Engineer: The target is a free methionine-R-sulfoxide reductase from the Terrabacteria group, possibly a single domain of it: MYNKKGDDMKEKQLDALLENINYEISLLSNMSAFIKQEFKDVSWAGFYLNQDEQLILGPFQGLVACTIIPFDKGVCGACAKNLTTLRVANVHEFSGHIACDSASNSEIVLPIVIDDSLYGVLDLDSTNFNRFQEDDQLMLEKLVNILIKHLKRIKNN

The starting design is an 88-residue minibinder: NEIDEDNLTEEEKEELLERNLARLRYEDIIAKAIPYMTEAQKEEFRKVARKAGGDVDKRFLAQAAFVEKVAAEDGSFKAEFDKVKAAN

Predicted starting complex, target first:
């Protein structure tokens, strides 16, 4: 059952966690850990960073993963290419799916856009089918907004 | 500029949630419709999304407006877009 008060807590908890971190890699590392800790049944949580229209593995929590994902491959690639969140109930039905984690059954990928440029994507996987619901997406969008705020903060000083 | 949900009435919170859910459902339709665009349309779709920036609501509105424009101008795309909408 959706708990709106618990959702407010996650936003404030992440914002406080990131407030005193002044390094990009540390922001992403602790956000990955926070997501893995706070979202049940998530087997992988992490970032792929845009480098010249390729997704390069960034900080994450979970098992080993693909180190490079082209924009024409997988849920992450499609998300990066089209700048649309993709919430995939069954990854095995997704056209162009790349099986970086053979135990993954569902996935959500959110684009991280700063100004008019793709920074990267936030990627969550689960061994459950249909793990990621509309309320999960709304919360993750808020968490991405918090990350963007702190990425901008450290860039400016 | 961010909405402070702690200051919203319960009615306002419910309305915001309903708008957000409607956006998510239309985003799913848009995502399923992208493969039916031409390569030129896909390139412009990406450009429109990038110019709207990091705010998910602004990016959604720009993407939705572009898809509706393509549907109005391209009957082949409209036929597939209507099928995607009907399936959802």

How does it sit?

Analyst: All structures and outcomes here are computed, with no experiment behind them. Binder helix 1 lies against target E134, Q137, L138 and E141. Helices 2 and 3 meet the target stretch from K81 to T84, and the binder's N-terminal loop reaches target K142.

Engineer: Take R59→Y, in helix 3. The arginine only grazes target L83, P111 and V113.

Analyst: The modelled interaction gets much weaker, with no reliable pose. Those light contacts don't explain so large a loss, though a rigid ring may fit poorly where a flexible, charged chain sat.

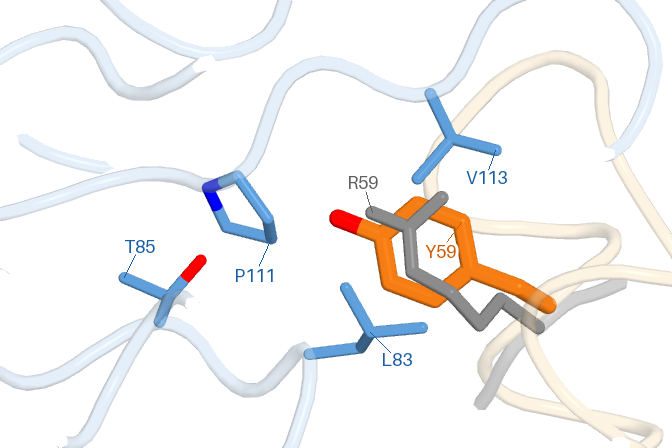
R59→Y near target L83, T85, P111 and V113, with the old side chain gray, the new one orange and target residues blue. Here and below, any dashes link polar atoms that lie close in one sampled model; the discussion ignores those that don't recur across predictions.

Engineer: What about T9→S/S76→A/A79→V/V84→A? The first is in a loop, the rest in helix 4, and none has a lasting target contact.

Analyst: The prediction is essentially unchanged. The new residues also stay off the target, which probably explains it.

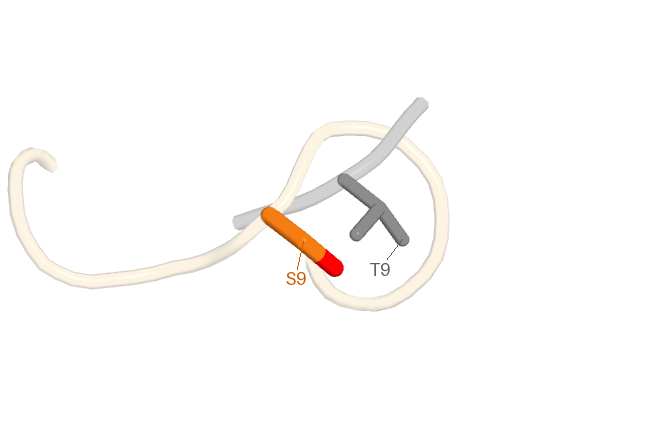
T9→S, with no target residue near enough to draw.

Engineer: And E5→F? This loop glutamate forms a salt bridge with target K142, while lying near the like-charged target D8.

Analyst: It comes out far behind in the prediction. Phenylalanine rests against target K4 instead, which apparently cannot make up for the lost charge pair.

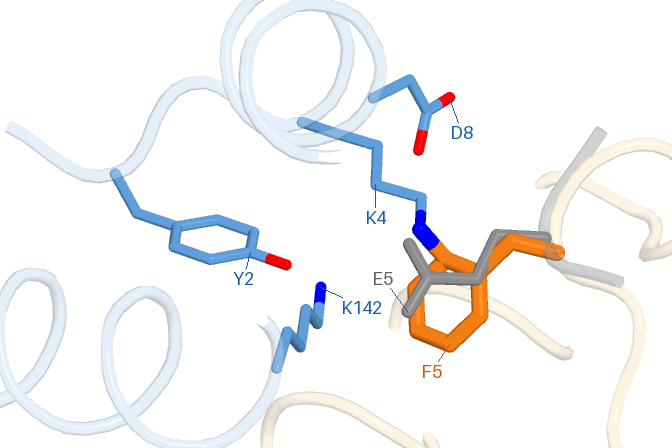
E5→F with target Y2, K4, D8 and K142.

Engineer: Next is V56→I, in helix 3, where valine leans on target E141.

Analyst: The modelled interaction gets stronger, and this becomes the baseline. Isoleucine still meets E141, and binder G54 gains a backbone hydrogen bond with target D115. A small shift in seating may matter more than the added carbon.

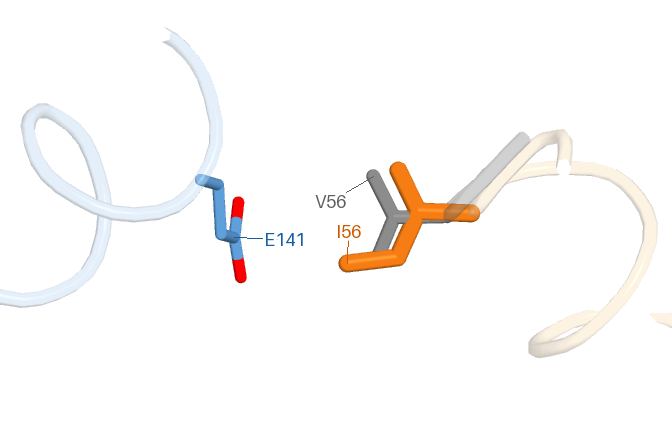
V56→I beside target E141.

Engineer: How about N1→D/L24→Y/D28→N/R50→K? In helix 1, L24 nestles against target E134, Q137 and L138. In helix 2, R50 pairs with target E53 and touches L83. N1 and D28 have no consistent contact in this baseline.

Analyst: That falls far behind in the prediction. No dependable pose emerges, so the loss can't be traced to any one replacement.

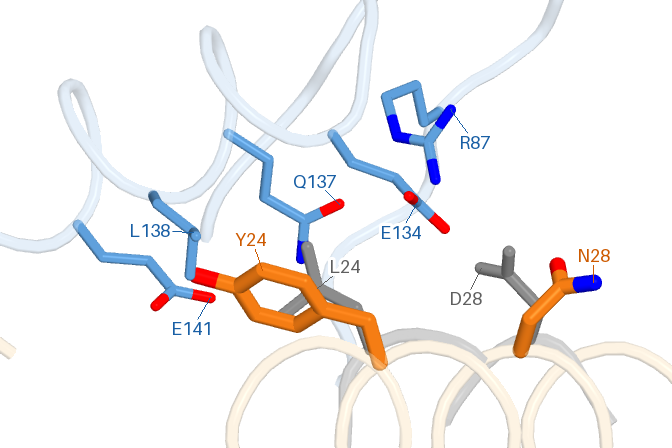
L24→Y/D28→N laid onto the earlier design's pose, with target R87, E134, Q137, L138 and E141.

Engineer: Consider A31→N, in helix 1. Alanine just brushes target T84 and L86.

Analyst: It comes out ahead in the prediction and is carried forward. Asparagine hydrogen-bonds to target T84 and the T85 backbone, and sits against L86. Its amide likely reaches polar partners that a methyl group cannot use.

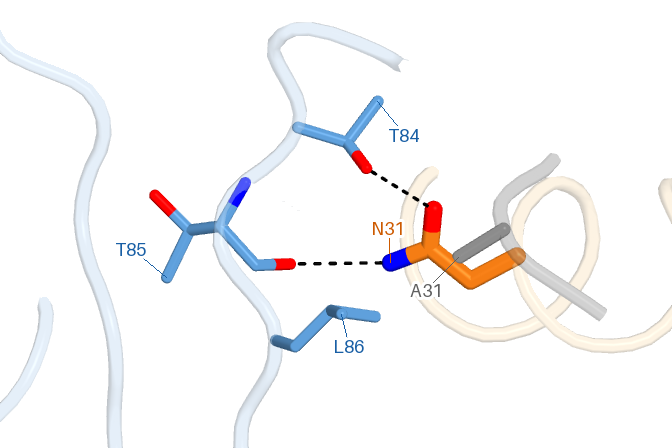
A31→N with target T84, T85 and L86.

Engineer: Now E5→D/L24→Y/R25→H/R50→M. E5 pairs with target K142 and R25 with target E134. L24 covers target E134, Q137 and L138, and R50 touches target L83.

Analyst: The modelled interaction gets weaker. Tyrosine adds hydrogen bonds to target E141 and the L138 backbone, and methionine extends to target D116, S117 and L118. But the shorter aspartate and histidine lose their salt bridges, which may outweigh those gains.

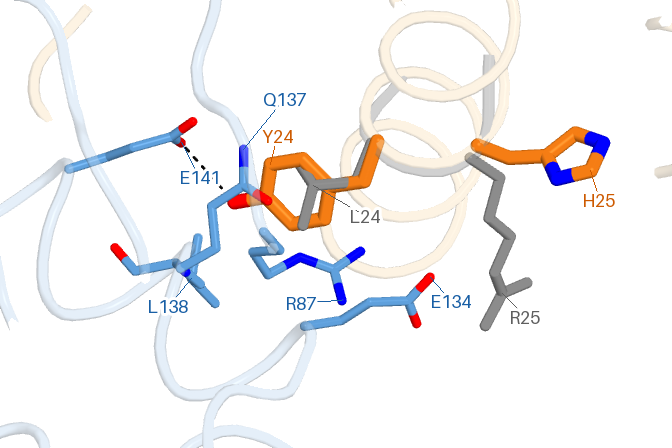
L24→Y/R25→H with target R87, E134, Q137, L138 and E141.

Engineer: What of L24→V/N31→A/R46→Q/Q63→M? L24 and N31 sit as described. R46, in helix 2, touches target K81 and hydrogen-bonds to N82. Q63, in helix 3, bonds to the target backbone at N82 and L83.

Analyst: The prediction stays level, so the baseline stands. Valine keeps leucine's partners and glutamine keeps the N82 bond, while A31 and M63 lose their hydrogen bonds. Removing the positive charge beside target K81 might compensate. Evidently N31 is dispensable in this combination.

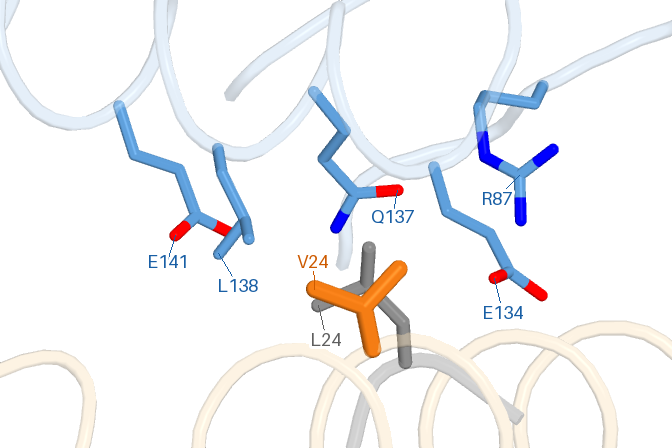
L24→V with target R87, E134, Q137, L138 and E141.

Engineer: Then N20→R, in helix 1, where asparagine lies against target L138?

Analyst: There is no real change in the prediction, and it isn't kept. Arginine still touches L138 but brings positive charge near target K142, and binder R59 slips off target L83. The position seems tolerant.

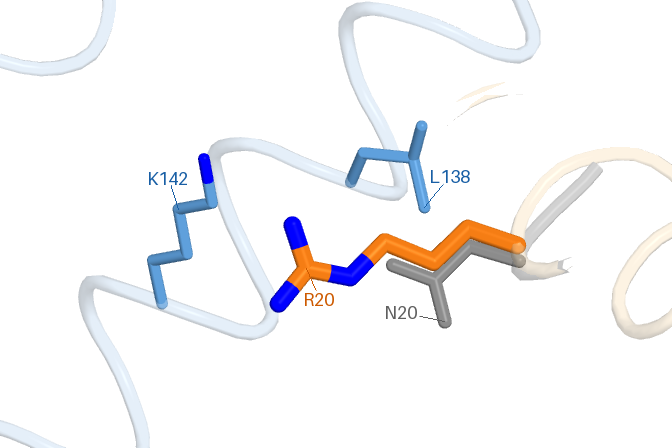
N20→R with target L138 and K142.

Engineer: And I56→A, at the contact with target E141?

Analyst: The modelled interaction holds about steady, so isoleucine stays. Alanine still reaches E141. Binder D55 gains a hydrogen bond to target N145, while binder R46 and R59 lose theirs to target N82 and L83. These shifts may cancel, and bulk at 56 looks unnecessary.

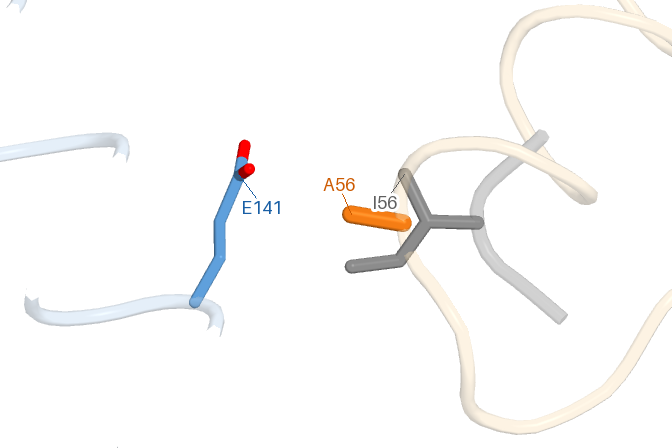
I56→A beside target E141.

Engineer: Take I34→S/R46→W/R50→F/G53→T. I34, in helix 1, rests on target N82. R46 meets target K81 and N82, R50 meets target L83, and the loop residue G53 skims target V113, D115 and D116.

Analyst: The modelled interaction is far weaker, without a trustworthy pose. Two large rings might crowd the target around K81 to L83, but trimming I34 or stiffening the glycine loop could also be responsible.

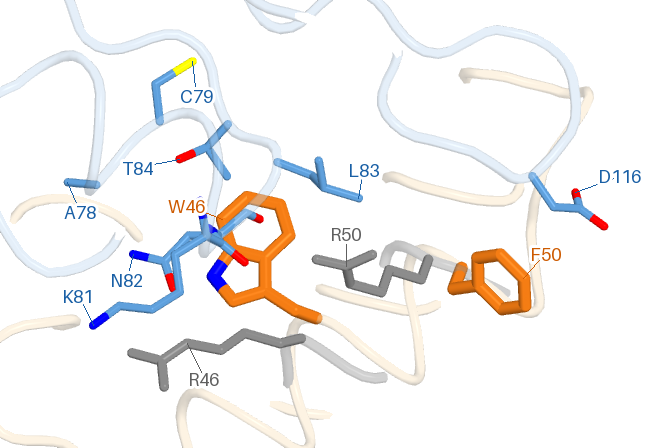
R46→W/R50→F laid onto the earlier design's pose, with target K81, N82, L83, T84 and D116 among those drawn.

Engineer: How does E5→D/E14→L/L17→M/F45→H fare? E5 pairs with target K142. In helix 1, E14 pairs with target K4 and L17 grazes target L138. F45, in helix 2, lies on target T84.

Analyst: It comes out behind in the prediction. Methionine settles against target Y2 and L138, but both salt bridges go, D5 lies near the like-charged target E11, and histidine hardly reaches target N82. Lost charge pairs and lost packing could both contribute.

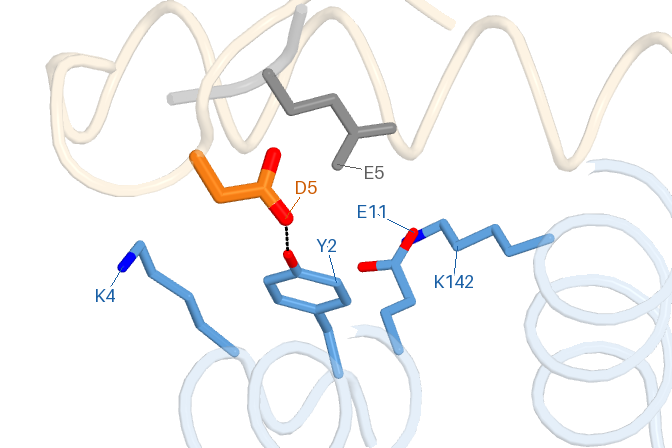
E5→D with target Y2, K4, E11 and K142.

Engineer: What about E5→R/L24→H/R25→L/F45→D? That covers the salt bridges to target K142 and E134, the leucine against target E134, Q137 and L138, and the ring on target T84.

Analyst: The modelled interaction weakens sharply, and the binder adopts a different pose. Positions 5, 24 and 25 have no lasting contact, while D45 hydrogen-bonds to target S102. Probably too many anchors change together.

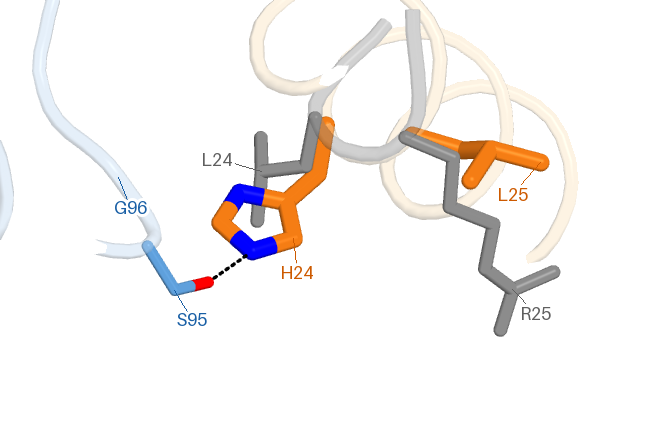
L24→H/R25→L with the old binder laid onto the new pose, near target S95 and G96.

Engineer: Next, E27→Q/N31→D/A49→L/I56→A. E27, in helix 1, hydrogen-bonds to target Q137 near the like-charged E141, and N31 bonds to target T84 and T85. A49, in helix 2, touches target L83, and I56 touches target E141.

Analyst: This lands far behind in the prediction, with no credible pose. I56→A was tolerated alone, so suspicion falls on the others. Leucine may crowd L83, or aspartate may fail where an amide could donate a hydrogen bond.

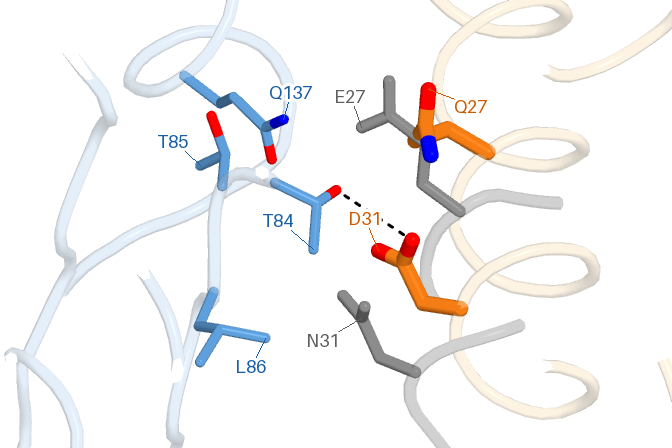
N31→D/E27→Q with target T84, T85, L86 and Q137.

Engineer: And R19→F/N20→R/I56→A/F60→G? N20 touches target L138 and I56 target E141. R19 in helix 1 and F60 in helix 3 have no regular target contact.

Analyst: The modelled interaction gets stronger, making this the baseline. R20 and A56 keep those partners, while F19 and G60 stay off the target. Binder E27 gains packing on target T84 and T85 and a bond to the T85 backbone. N20→R and I56→A were each neutral alone, so the set may act by reseating the helices, but no single replacement can be credited.

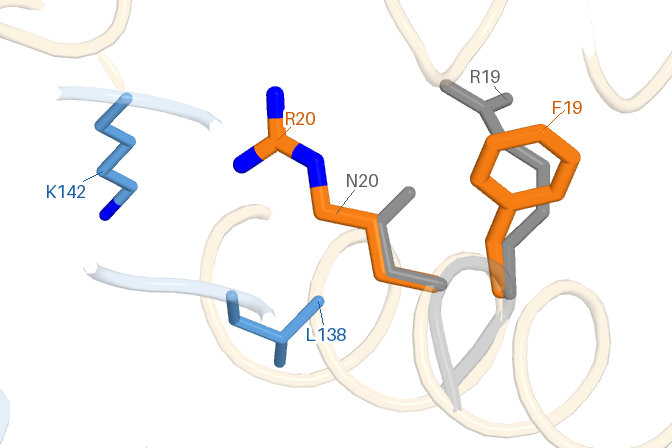
N20→R/R19→F with target L138 and K142.

Engineer: Which design is best overall?

Analyst: That one, far ahead of the start in the prediction and with a confidently modelled interface. It carries R19→F/N20→R/A31→N/V56→A/F60→G: NEIDEDNLTEEEKEELLEFRLARLRYEDIINKAIPYMTEAQKEEFRKVARKAGGDADKRGLAQAAFVEKVAAEDGSFKAEFDKVKAAN

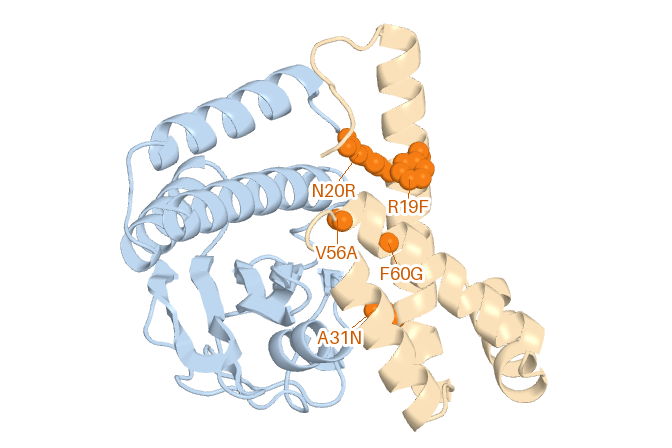
The whole final complex, target pale blue and binder pale orange, with side chains that differ from the start as orange spheres.

Engineer: So what does this target want from a binder?

Analyst: The predictions favor glutamate at binder position 5 for target K142, arginines at 23 and 25 for target E141 and E134, and an aliphatic side chain at 24 against target L138. They favor polar groups at 27 and 31 along target T84 and T85, with asparagine ahead of alanine at 31 when tried alone. Binder I34, F45 and a small A49 cover target N82 to T84, while 20 and 56 allow some variety.

They disfavor phenylalanine at 5 and tyrosine at 59. Shortening E5, removing R25 or F45, enlarging A49, and putting rings at 46 and 50 also look risky, though that evidence comes only from combined replacements.